The target, an Fe-S metabolism associated domain-containing protein from Planctomycetaceae bacterium TMED10: MIKEKLKRYVKILNDIPTDEEKYGWLMLFGKKSMDHVDQLKLDEFEVPGCQTRTWIIPGKDDRPTLHFIADSDALISKGLVCMLADIFSESTPKEILDFERKDLEDLRLDVLLTPGRRNGAHNMLQKIREYAVEYS

The starting antibody Fv: VH: EVQLQQSGAELVRPGASVKLSCTASGFTYYPLISHWVKQRPEQGLEWIGRIYMPKGIPRYAPKFQDKATITADTSSNTAYLQLSSLTSEDTAVYYCTRISFDGNEINIYWGQGTTLTVSS VL: DIQMTQTTSSLSASLGDRVTISCRASQDISNKLNWYQQKPDGTVKLLIYYSNYLASGVPSRFSGSGSGTDYSLTISNLEQEDIATYFCQQFYNGPLTFGGGTKVEIK

Predicted complex (target, then binder):
């Protein structure tokens, strides 16, 4: 599940010719309205160390799988965090904790993002893994 | 499907403490956040605070910070409200609430309420 | 703290009437407002979230509107089961605060 979703995003980005257009795609991906979930954006769900305010909000079903919704005050960070939230959603805590961080390198975020945003992406993954521990 | 079951009515003396409980069942796609709200008959609704249950981190409205202690037991899906140094001003109905999100829509569920009477 | 004011504490209307309940915030709350219904038995449920989103299971005769400091709940076709007290609640900033409530009665 996680690897399949990751492969889909890798394919989308690889099919886009230039880094500038990939960046634009992430910003368009982040344009969705989050007004309907705004009251869930609590301090407890804020991702530390991001350049702009960023939230990942966890949920759990009875299977048990975790589900994530996300938002950020900047479109590029929002596109990034929403993509990560989608990749890890509908996954068990074990599947999230077993996921190899190195596999995210296929997204080539080191080429696409500034150092500050790469650090933010690391912290977003760390927050998701912390939720997996908390909901185990 | 979703239920918030609160503990029963309490009659207590001034100066005592009381611990109210709220147990949730039937939730899907939710953050584990519980809120507590006070209602006095003629005075409307007052938010007491909330707790993020997995980490046990509470937040309080300033006026309740020295009155209320919110705790949780995530394994039993139960939140608690402890009220200390009870006075007649604490006589009220107390509600717990939970936010639910199913991937698409929000709902906010309320327990049935617990009546607390503080009387000498 | 943000004060929420429902100027009308009680209103009477006939079955089938269009009823509008007002709520005013002491500052701009950017649509960060919920509406609740409390039945006479004390049962409370969410009607509207984020100013105008209808909660699941709520009849479409309920709607919310407004912006800035001024918000409204409308019942387009009042039914017997709508006898209740209606509260607004802001989630914009500080402690969550509620309006004083508007009781709806049938004439």
């Amino acid at each position: 599940m996680i690897k399949e979703k990751l492969k889909r995003y890798v394919k989308i980005l690889n099919d886009i010719p230039t880094d500038e257009e990939k960046y634009g795609w992430l910003m368009l991906f982040g344009k969705k309205s989050m007004d309907h979930v705004d009251q869930l954006k609590l301090d407890e769900f804020e991702v530390p160390g991001c350049q702009t305010r960023t939230w990942i909000i966890p949920g759990k079903d009875d299977r048990p799988t975790l589900h994530f919704i996300a938002d950020s005050d900047a479109l590029i960070s929002k596109g990034l965090v929403c993509m990560l939230a989608d990749i890890f959603s509908e996954s068990t805590p074990k599947e999230i904790l077993d996921f190899e961080r190195k596999d995210l390198e296929d997204l080539r975020l080191d080429v696409l993002l500034t150092p500050g945003r790469r650090n933010g992406a690391h912290n977003m993954l760390q927050k998701i893994r912390e939720y997996a521990v908390e909901y185990s | 499907e979703v239920q918030l079951q609160q503990s029963g009515a309490e009659l207590v003396r001034p100066g005592a403490s009381v611990k109210l409980s709220c147990t949730a069942s039937g939730f899907t796609y939710y953050p584990l956040i519980s809120h507590w709200v006070k209602q006095r008959p003629e005075q409307g609704l007052e938010w007491i605070g909330r707790i993020y249950m997995p980490k046990g981190i509470p937040r309080y409205a300033p006026k309740f910070q020295d009155k209320a202690t919110i705790t949780a037991d995530t394994s039993s899906n139960t939140a608690y409200l402890q009220l200390s140094s009870l006075t007649s001003e604490d006589t009220a109905v107390y509600y717990c609430t939970r936010i639910s999100f199913d991937g698409n829509e929000i709902n906010i569920y309320w327990g049935q309420g617990t009546t607390l009477t503080v009387s000498s | 703290d943000i004060q929420m004011t429902q100027t009308t504490s009680s209103l009477s209307a006939s079955l089938g009437d269009r009823v509008t309940i007002s709520c005013r915030a002491s500052q701009d709350i950017s649509n960060k407002l919920n509406w609740y219904q409390q039945k006479p038995d004390g049962t409370v449920k969410l009607l509207i979230y984020y100013s105008n989103y209808l909660a699941s299971g709520v009849p479409s005769r309920f709607s919310g509107s407004g912006s800035g400091t001024d918000y409204s709940l409308t019942i387009s076709n009042l039914e017997q089961e709508d006898i209740a007290t209606y509260f607004c609640q802001q989630f914009y900033n500080g402690p969550l605060t509620f309006g004083g409530g508007t009781k709806v009665e049938i004439k």

The site combines a polar stretch (His36, Asp38, Gln39), hydrophobic side chains (Val37, Leu40, Leu42, Phe45) near Glu44, strands carrying Ile57 to Lys60, His67 and Ile69, and a helix presenting Glu134 and Tyr135. Binder residues take H: or L: for heavy or light chain, and target residues have no prefix. Numbering is sequential along each chain. All structures and binding outcomes here are computed, not measured. Each variant is compared with the template, meaning the best design so far.

The first variant combines H:Y29W, H:K55S, H:I106L and L:F91T. H:Tyr29 touches Asp61 and His67 and hydrogen-bonds to Lys60 and Arg63. H:Lys55 meets Glu134, H:Ile106 Val37 and Leu40, and L:Phe91 Asp38 and Gln39. I'd call this set neutral for predicted binding. The tryptophan keeps only His67, the serine disengages, the leucine trades Val37 for Gln39, and the threonine loses Asp38. A new salt bridge from H:Arg59 to Asp43 may compensate. The template stays.

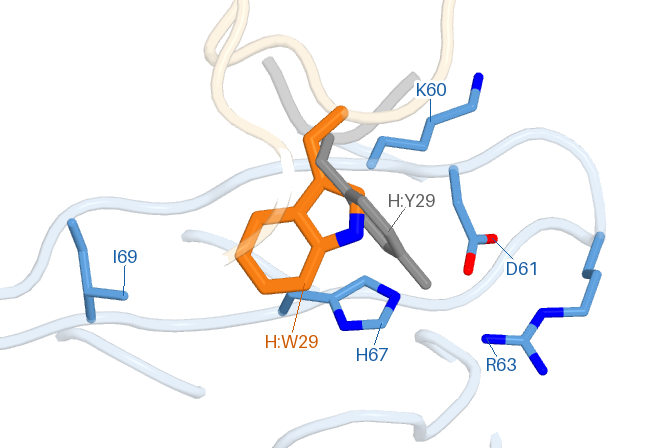
H:Y29W near Lys60, Asp61, Arg63 and His67, with the old side chain gray, the new one orange and target residues blue. In every panel, a dashed line is a polar contact in that particular model; the text goes by what most predictions agree on, which may be fewer bonds.

Next come H:Y30E, L:Y50F, L:Y53W and L:F91M. H:Tyr30 grazes Pro58 to Lys60, while the light-chain rings cover Asp35, His36, Asp38 and Gln39. With these mutations, predicted binding appears greatly diminished. No reliable pose emerges, so contacts can't explain why.

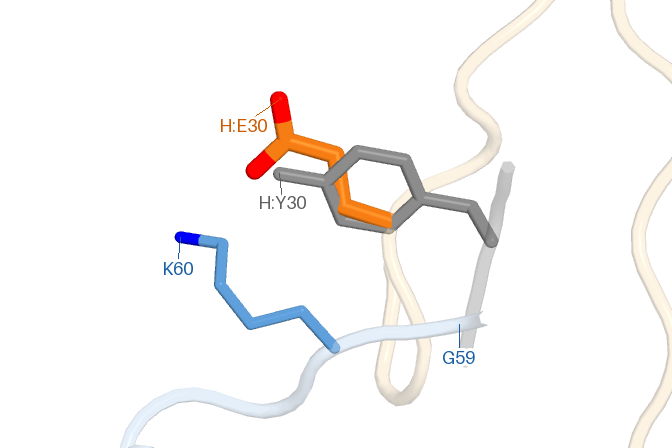
H:Y30E beside Gly59 and Lys60.

L:Y50H and L:F91N replace rings that both lie against Asp38, also reaching Asp35 and Gln39 respectively. The thing to know about this pair is that it weakens the modelled interaction. The histidine hydrogen-bonds to Asp38 and the asparagine to Gln39, but L:Lys32 loses its Asp38 salt bridge and H:Ile106 leaves Leu40. The new hydrogen bonds apparently don't repay those losses.

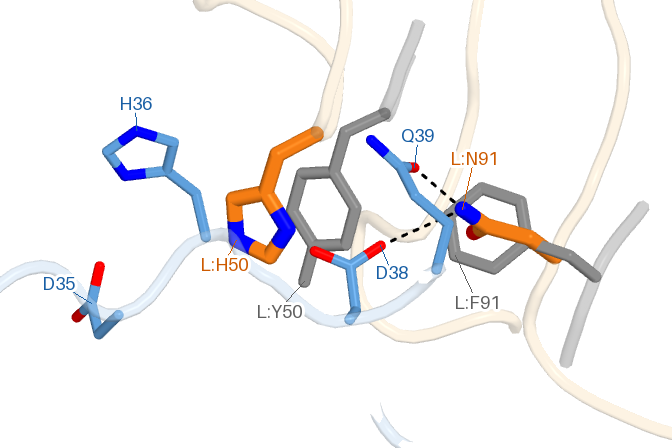
L:Y50H and L:F91N with Asp35, His36, Asp38 and Gln39.

The H:L32I and L:F91L variant alters the template's contacts with Tyr135 and with Asp38 and Gln39. It is predicted to be much the weaker binder. The isoleucine only brushes Tyr135, and the leucine keeps just Gln39. Both remain hydrophobic, which suggests a problem of shape and reach.

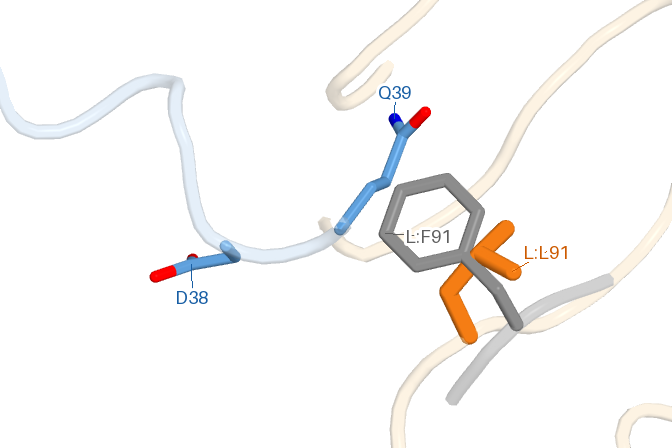
L:F91L beside Asp38 and Gln39.

Now take H:R50K with L:Y49R. H:Arg50 rests on Leu42 and forms a salt bridge with Glu44, while framework residue L:Tyr49 touches His36. I'd call the pair a heavy loser for predicted binding. The lysine keeps Leu42 but not the bridge, the new arginine hardly reaches His36, and H:Phe101 and H:Ile106 leave Leu40. Positive charge alone may not substitute for arginine's longer, forked side chain at H:50.

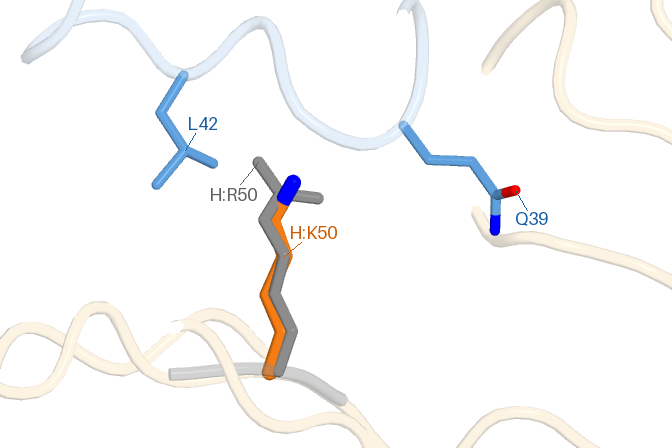
H:R50K near Gln39 and Leu42, with the old binder laid onto the new pose.

H:P31Y and L:F91Y change a proline on Phe45 and the ring on Asp38 and Gln39. In their presence, computed binding appears enhanced, and both enter the template. H:Tyr31 spreads across Leu40, Ile57, Pro58, Gly59 and Ile69. L:Tyr91 keeps its predecessor's partners, although L:Tyr50 leaves Asp35 and Asp38. Covering that largely nonpolar patch with H:Tyr31 is a plausible gain, but neither mutation is tested alone.

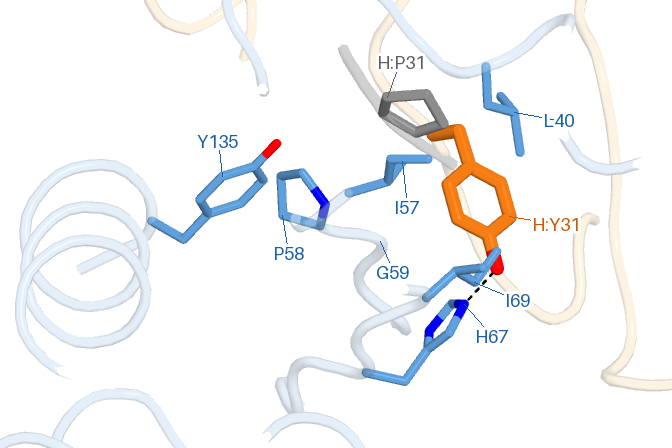
H:P31Y among Leu40, Ile57, Pro58, Gly59 and Ile69.

Then come H:Y31R, H:I57E, H:S100D and H:F101Y. H:Tyr31 covers the patch just described, H:Ile57 skims Glu44, H:Ser100 has no lasting partner, and H:Phe101 touches Met34, Val37 and Ile69. Together they leave the predicted interaction about where it was, so the template stays. The arginine retains Gly59 and Ile69 and hydrogen-bonds to the Pro58 backbone, perhaps offsetting the lost ring. H:Tyr101 trades Met34 for Leu40, and neither acid gains a contact.

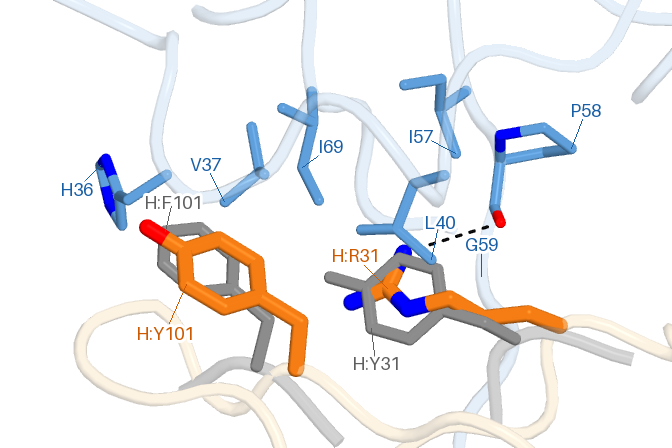
H:Y31R and H:F101Y with Val37, Leu40, Pro58, Gly59 and Ile69.

The H:L32S and H:R50F variant is built from a template where the leucine touches Lys60 and Tyr135, and the arginine Leu42 and Glu44. It is computed to bind far more weakly. The serine hydrogen-bonds to Tyr135 but loses Lys60, and H:Tyr52 loses its own Tyr135 bond. Phenylalanine still covers Leu42 but cannot pair with Glu44, which probably contributes.

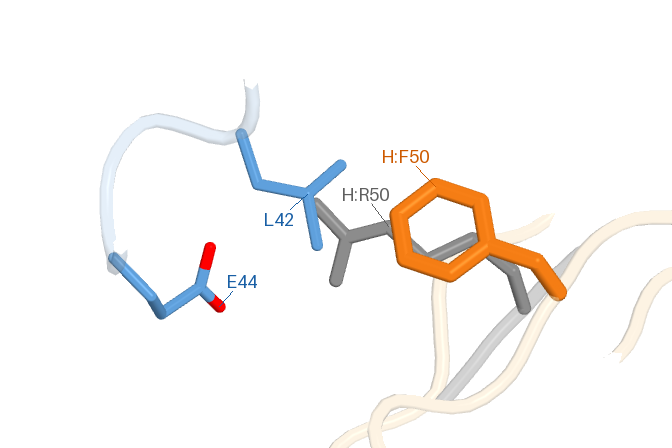
H:R50F beside Leu42 and Glu44.

H:R50I and L:Y91V replace that same arginine and the tyrosine on Asp38 and Gln39. I'd call this a loser for predicted binding. The isoleucine holds only Leu42, and the valine scarcely meets Gln39. Short hydrophobic side chains seem poorly matched to these polar partners.

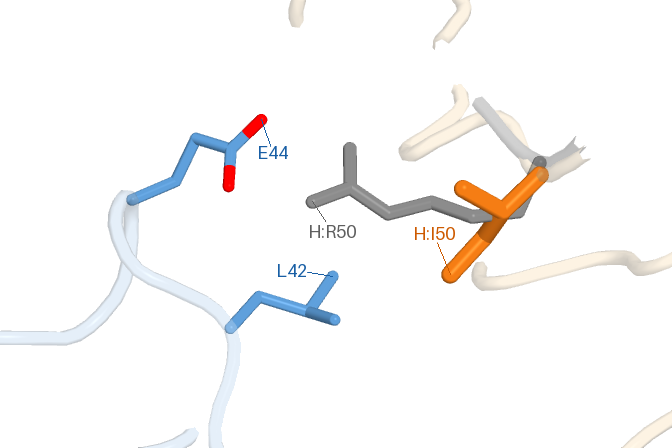
H:R50I beside Leu42 and Glu44.

H:Y52S comes with L:Y91K, again at the Asp38 and Gln39 contact. H:Tyr52 lies against Glu44 and Phe45 and hydrogen-bonds to Glu134 and Tyr135. With this pair, modelled binding appears sharply diminished. The serine offers only a hydrogen bond to Glu44, and the lysine touches Gln39 without bridging to Asp38. Serine is presumably too short to span both helices as tyrosine does.

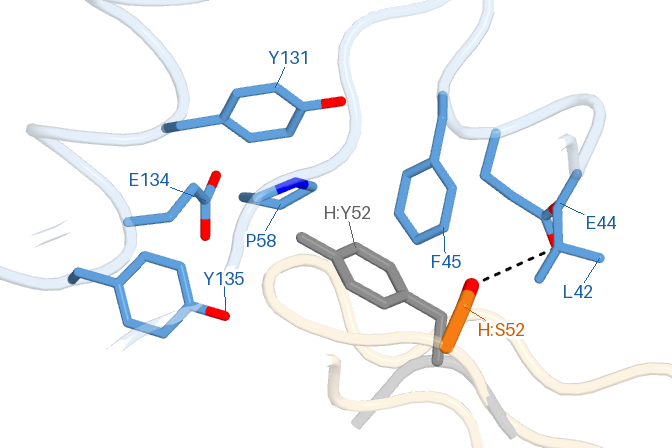
H:Y52S with Glu44, Phe45, Glu134 and Tyr135.

Consider H:R50A, L:K32E, L:N34L and L:Y50F. Besides the arginine on Leu42 and Glu44, these change L:Lys32 on Asp38, L:Asn34 hydrogen-bonded to Gln39, and L:Tyr50 on His36. The thing to know is that they severely weaken the predicted interaction. There is no trustworthy pose to inspect, but removing positive charges and adding an acid opposite acidic residues is a reasonable suspect.

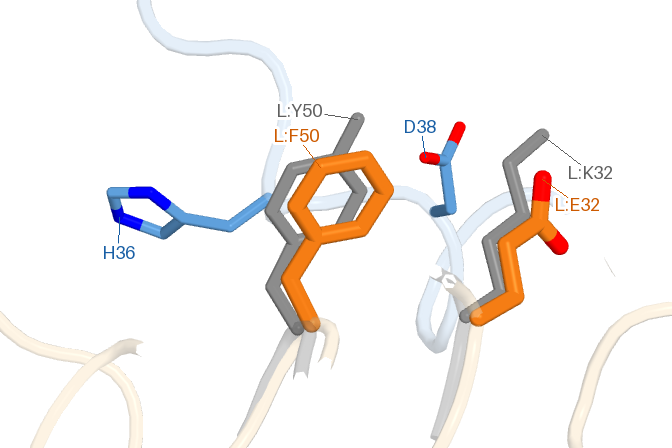
L:Y50F and L:K32E near His36 and Asp38, with the variant laid onto the earlier design's pose.

Another variant adds H:L32Y, H:I108V, L:Y53R and L:G94Q to the template. H:Leu32 touches Lys60 and Tyr135, H:Ile108 grazes Gln39, L:Tyr53 grazes His36, and L:Gly94 has no stable contact. The variant is predicted to be the stronger binder, and all four mutations carry forward. H:Tyr32 keeps the leucine's partners, L:Arg53 lies against His36 and hydrogen-bonds to it, and H:Ile33 gains Leu40. The valine and glutamine add no contacts, so I suspect the other two, though nothing isolates them.

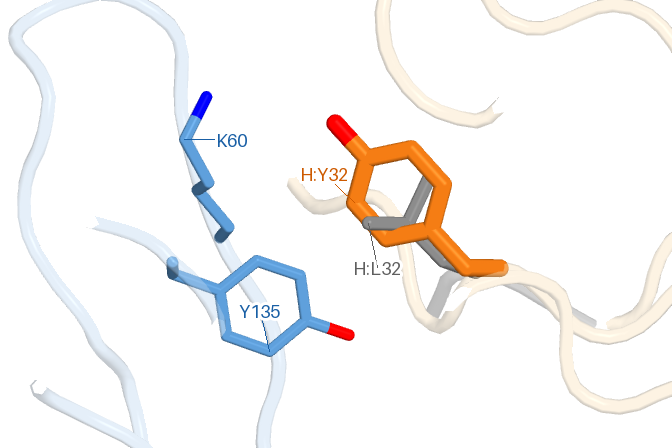
H:L32Y with Lys60 and Tyr135.

Next are H:Y30W, H:Y32I, H:I33M and L:Y49Q. H:Tyr30 shares a backbone hydrogen bond with Lys60, H:Tyr32 touches Lys60 and Tyr135, H:Ile33 covers Leu40, Leu42 and Phe45, and L:Tyr49 skims His36 and Gln39. I'd call these a big loser for computed binding. The tryptophan adds packing from Gly59 to Asp61, and the glutamine bonds to Gln39. However, H:Ile32 disengages, H:Met33 keeps only Leu42, and H:Tyr31 loses Pro58 and Gly59, suggesting that CDR-H1 fits less well as a whole.

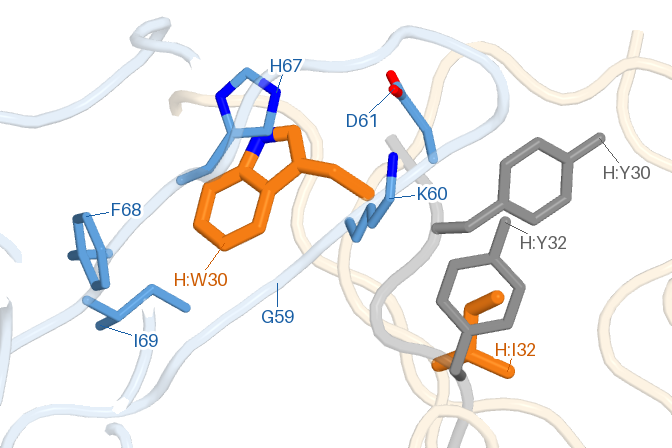
H:Y30W and H:Y32I near Gly59, Lys60, Asp61 and His67, with the old binder laid onto the new pose.

H:Y31W and L:Y91I replace the tyrosine on the Ile57 patch and the one on Asp38 and Gln39. In their presence, predicted binding appears much reduced. Tryptophan reaches the same residues, but its neighbors H:Tyr32 and H:Ile33 lose Lys60 and Leu40 respectively, and L:Ile91 loses Asp38. The bulkier ring may disturb its loop, though either mutation could be responsible.

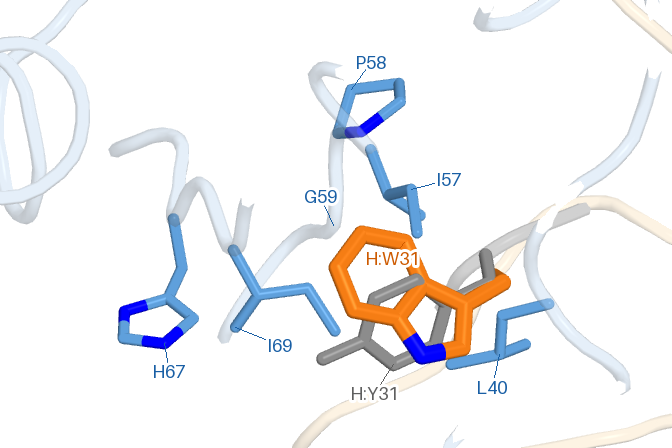
H:Y31W among Leu40, Ile57, Pro58, Gly59 and Ile69.

H:R50Q, H:Y52S, H:P54G and H:I99V change the CDR-H2 residues covering Leu42, Glu44, Phe45, Glu134 and Tyr135, plus an isoleucine on Gln39 and Leu40. The upshot is a far weaker modelled interaction. The Glu44 salt bridge goes, as do the tyrosine's hydrogen bonds. The glycine hardly meets Glu134 and Tyr135, and the valine loses Gln39. The serine's bond to Glu44 seems too little to replace all that.

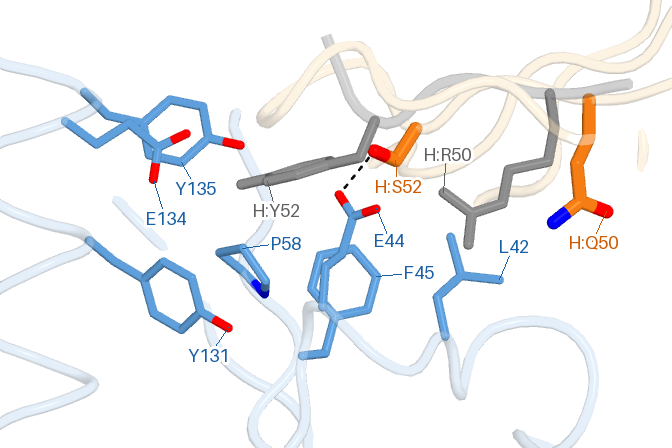
H:Y52S and H:R50Q with Leu42, Glu44, Phe45, Glu134 and Tyr135.

The H:Y30F and H:I106V variant changes the tyrosine bonded to Lys60 and the isoleucine on Val37 and Leu40. It is predicted to be neither appreciably stronger nor weaker, and the template stays. The Lys60 bond survives, as expected for a backbone interaction that needs no hydroxyl. The valine keeps Val37 and gives up Leu40 at little apparent cost.

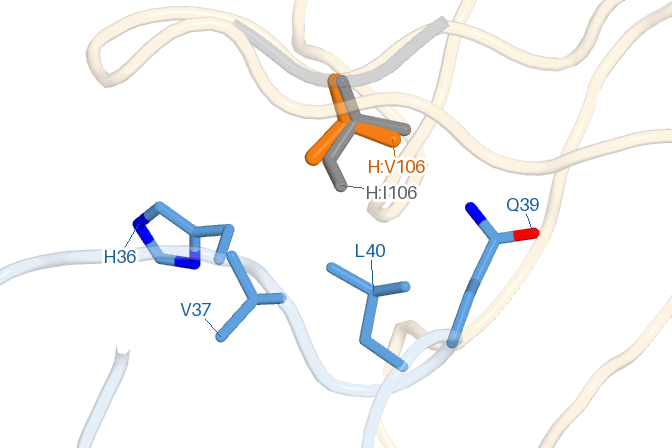
H:I106V near His36, Val37, Gln39 and Leu40.

H:I33V, H:R50Y, H:Y52M and L:N34G replace the isoleucine on Leu40, Leu42 and Phe45, the arginine paired with Glu44, the tyrosine bonded to Glu134 and Tyr135, and the asparagine bonded to Gln39. I'd call this a major loser for predicted binding. Without a dependable pose, I can only infer that too many anchors change at once.

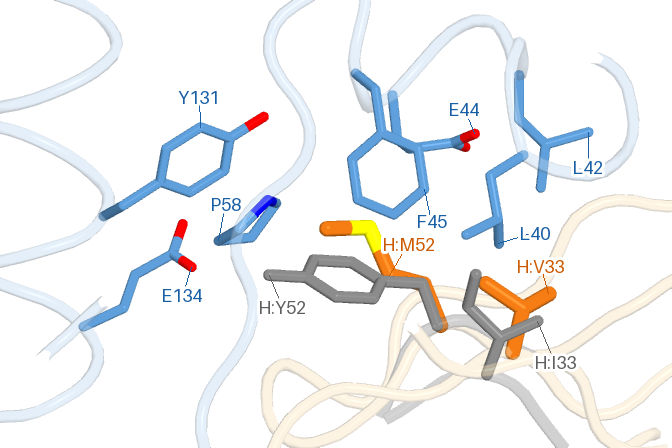
H:Y52M and H:I33V with Leu40, Leu42, Glu44, Phe45 and Glu134.

The best design overall carries H:P31Y, H:L32Y, H:I108V, L:Y53R, L:F91Y and L:G94Q. It is predicted to bind far better than the start, with a confidently modelled interface.

Its sequence: VH: EVQLQQSGAELVRPGASVKLSCTASGFTYYYYISHWVKQRPEQGLEWIGRIYMPKGIPRYAPKFQDKATITADTSSNTAYLQLSSLTSEDTAVYYCTRISFDGNEINVYWGQGTTLTVSS VL: DIQMTQTTSSLSASLGDRVTISCRASQDISNKLNWYQQKPDGTVKLLIYYSNRLASGVPSRFSGSGSGTDYSLTISNLEQEDIATYFCQQYYNQPLTFGGGTKVEIK

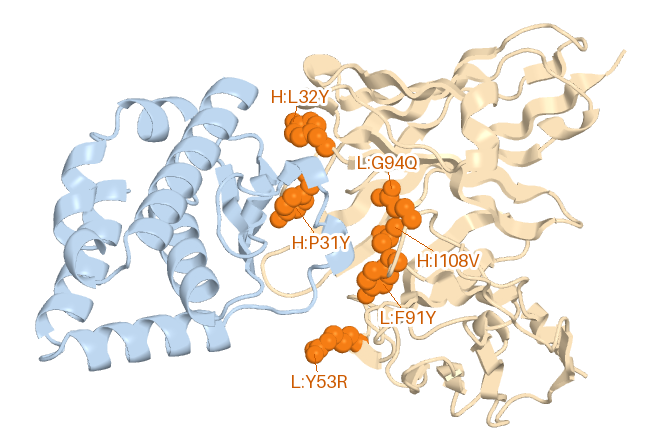
The final complex, with the target pale blue, the binder pale orange and side chains that differ from the start as orange spheres.

For this target, the predictions favor a CDR-H1 with tyrosine at H:31 over the Leu40, Ile57 and Ile69 patch, tyrosine at H:32 against Lys60 and Tyr135, and isoleucine at H:33 on Leu40, Leu42 and Phe45. In CDR-H2, they favor H:Arg50 paired with Glu44 and H:Tyr52 reaching Glu134 and Tyr135. Every variant replacing either fares worse, though always alongside other mutations. Hydrophobic CDR-H3 residues cover Val37 and Leu40, while the polar stretch is served by L:Arg53 at His36, L:Lys32 at Asp38, L:Asn34 at Gln39 and a ring at L:91.

There is some latitude, since H:Trp29, H:Phe30, H:Arg31, H:Ser55, leucine or valine at H:106, and even L:Thr91 appear in neutral variants. Going by the predictions, I'd avoid losing the Glu44 salt bridge, shrinking H:Tyr52, putting isoleucine or serine at H:32, or counting on a small polar residue's hydrogen bond to replace broad packing.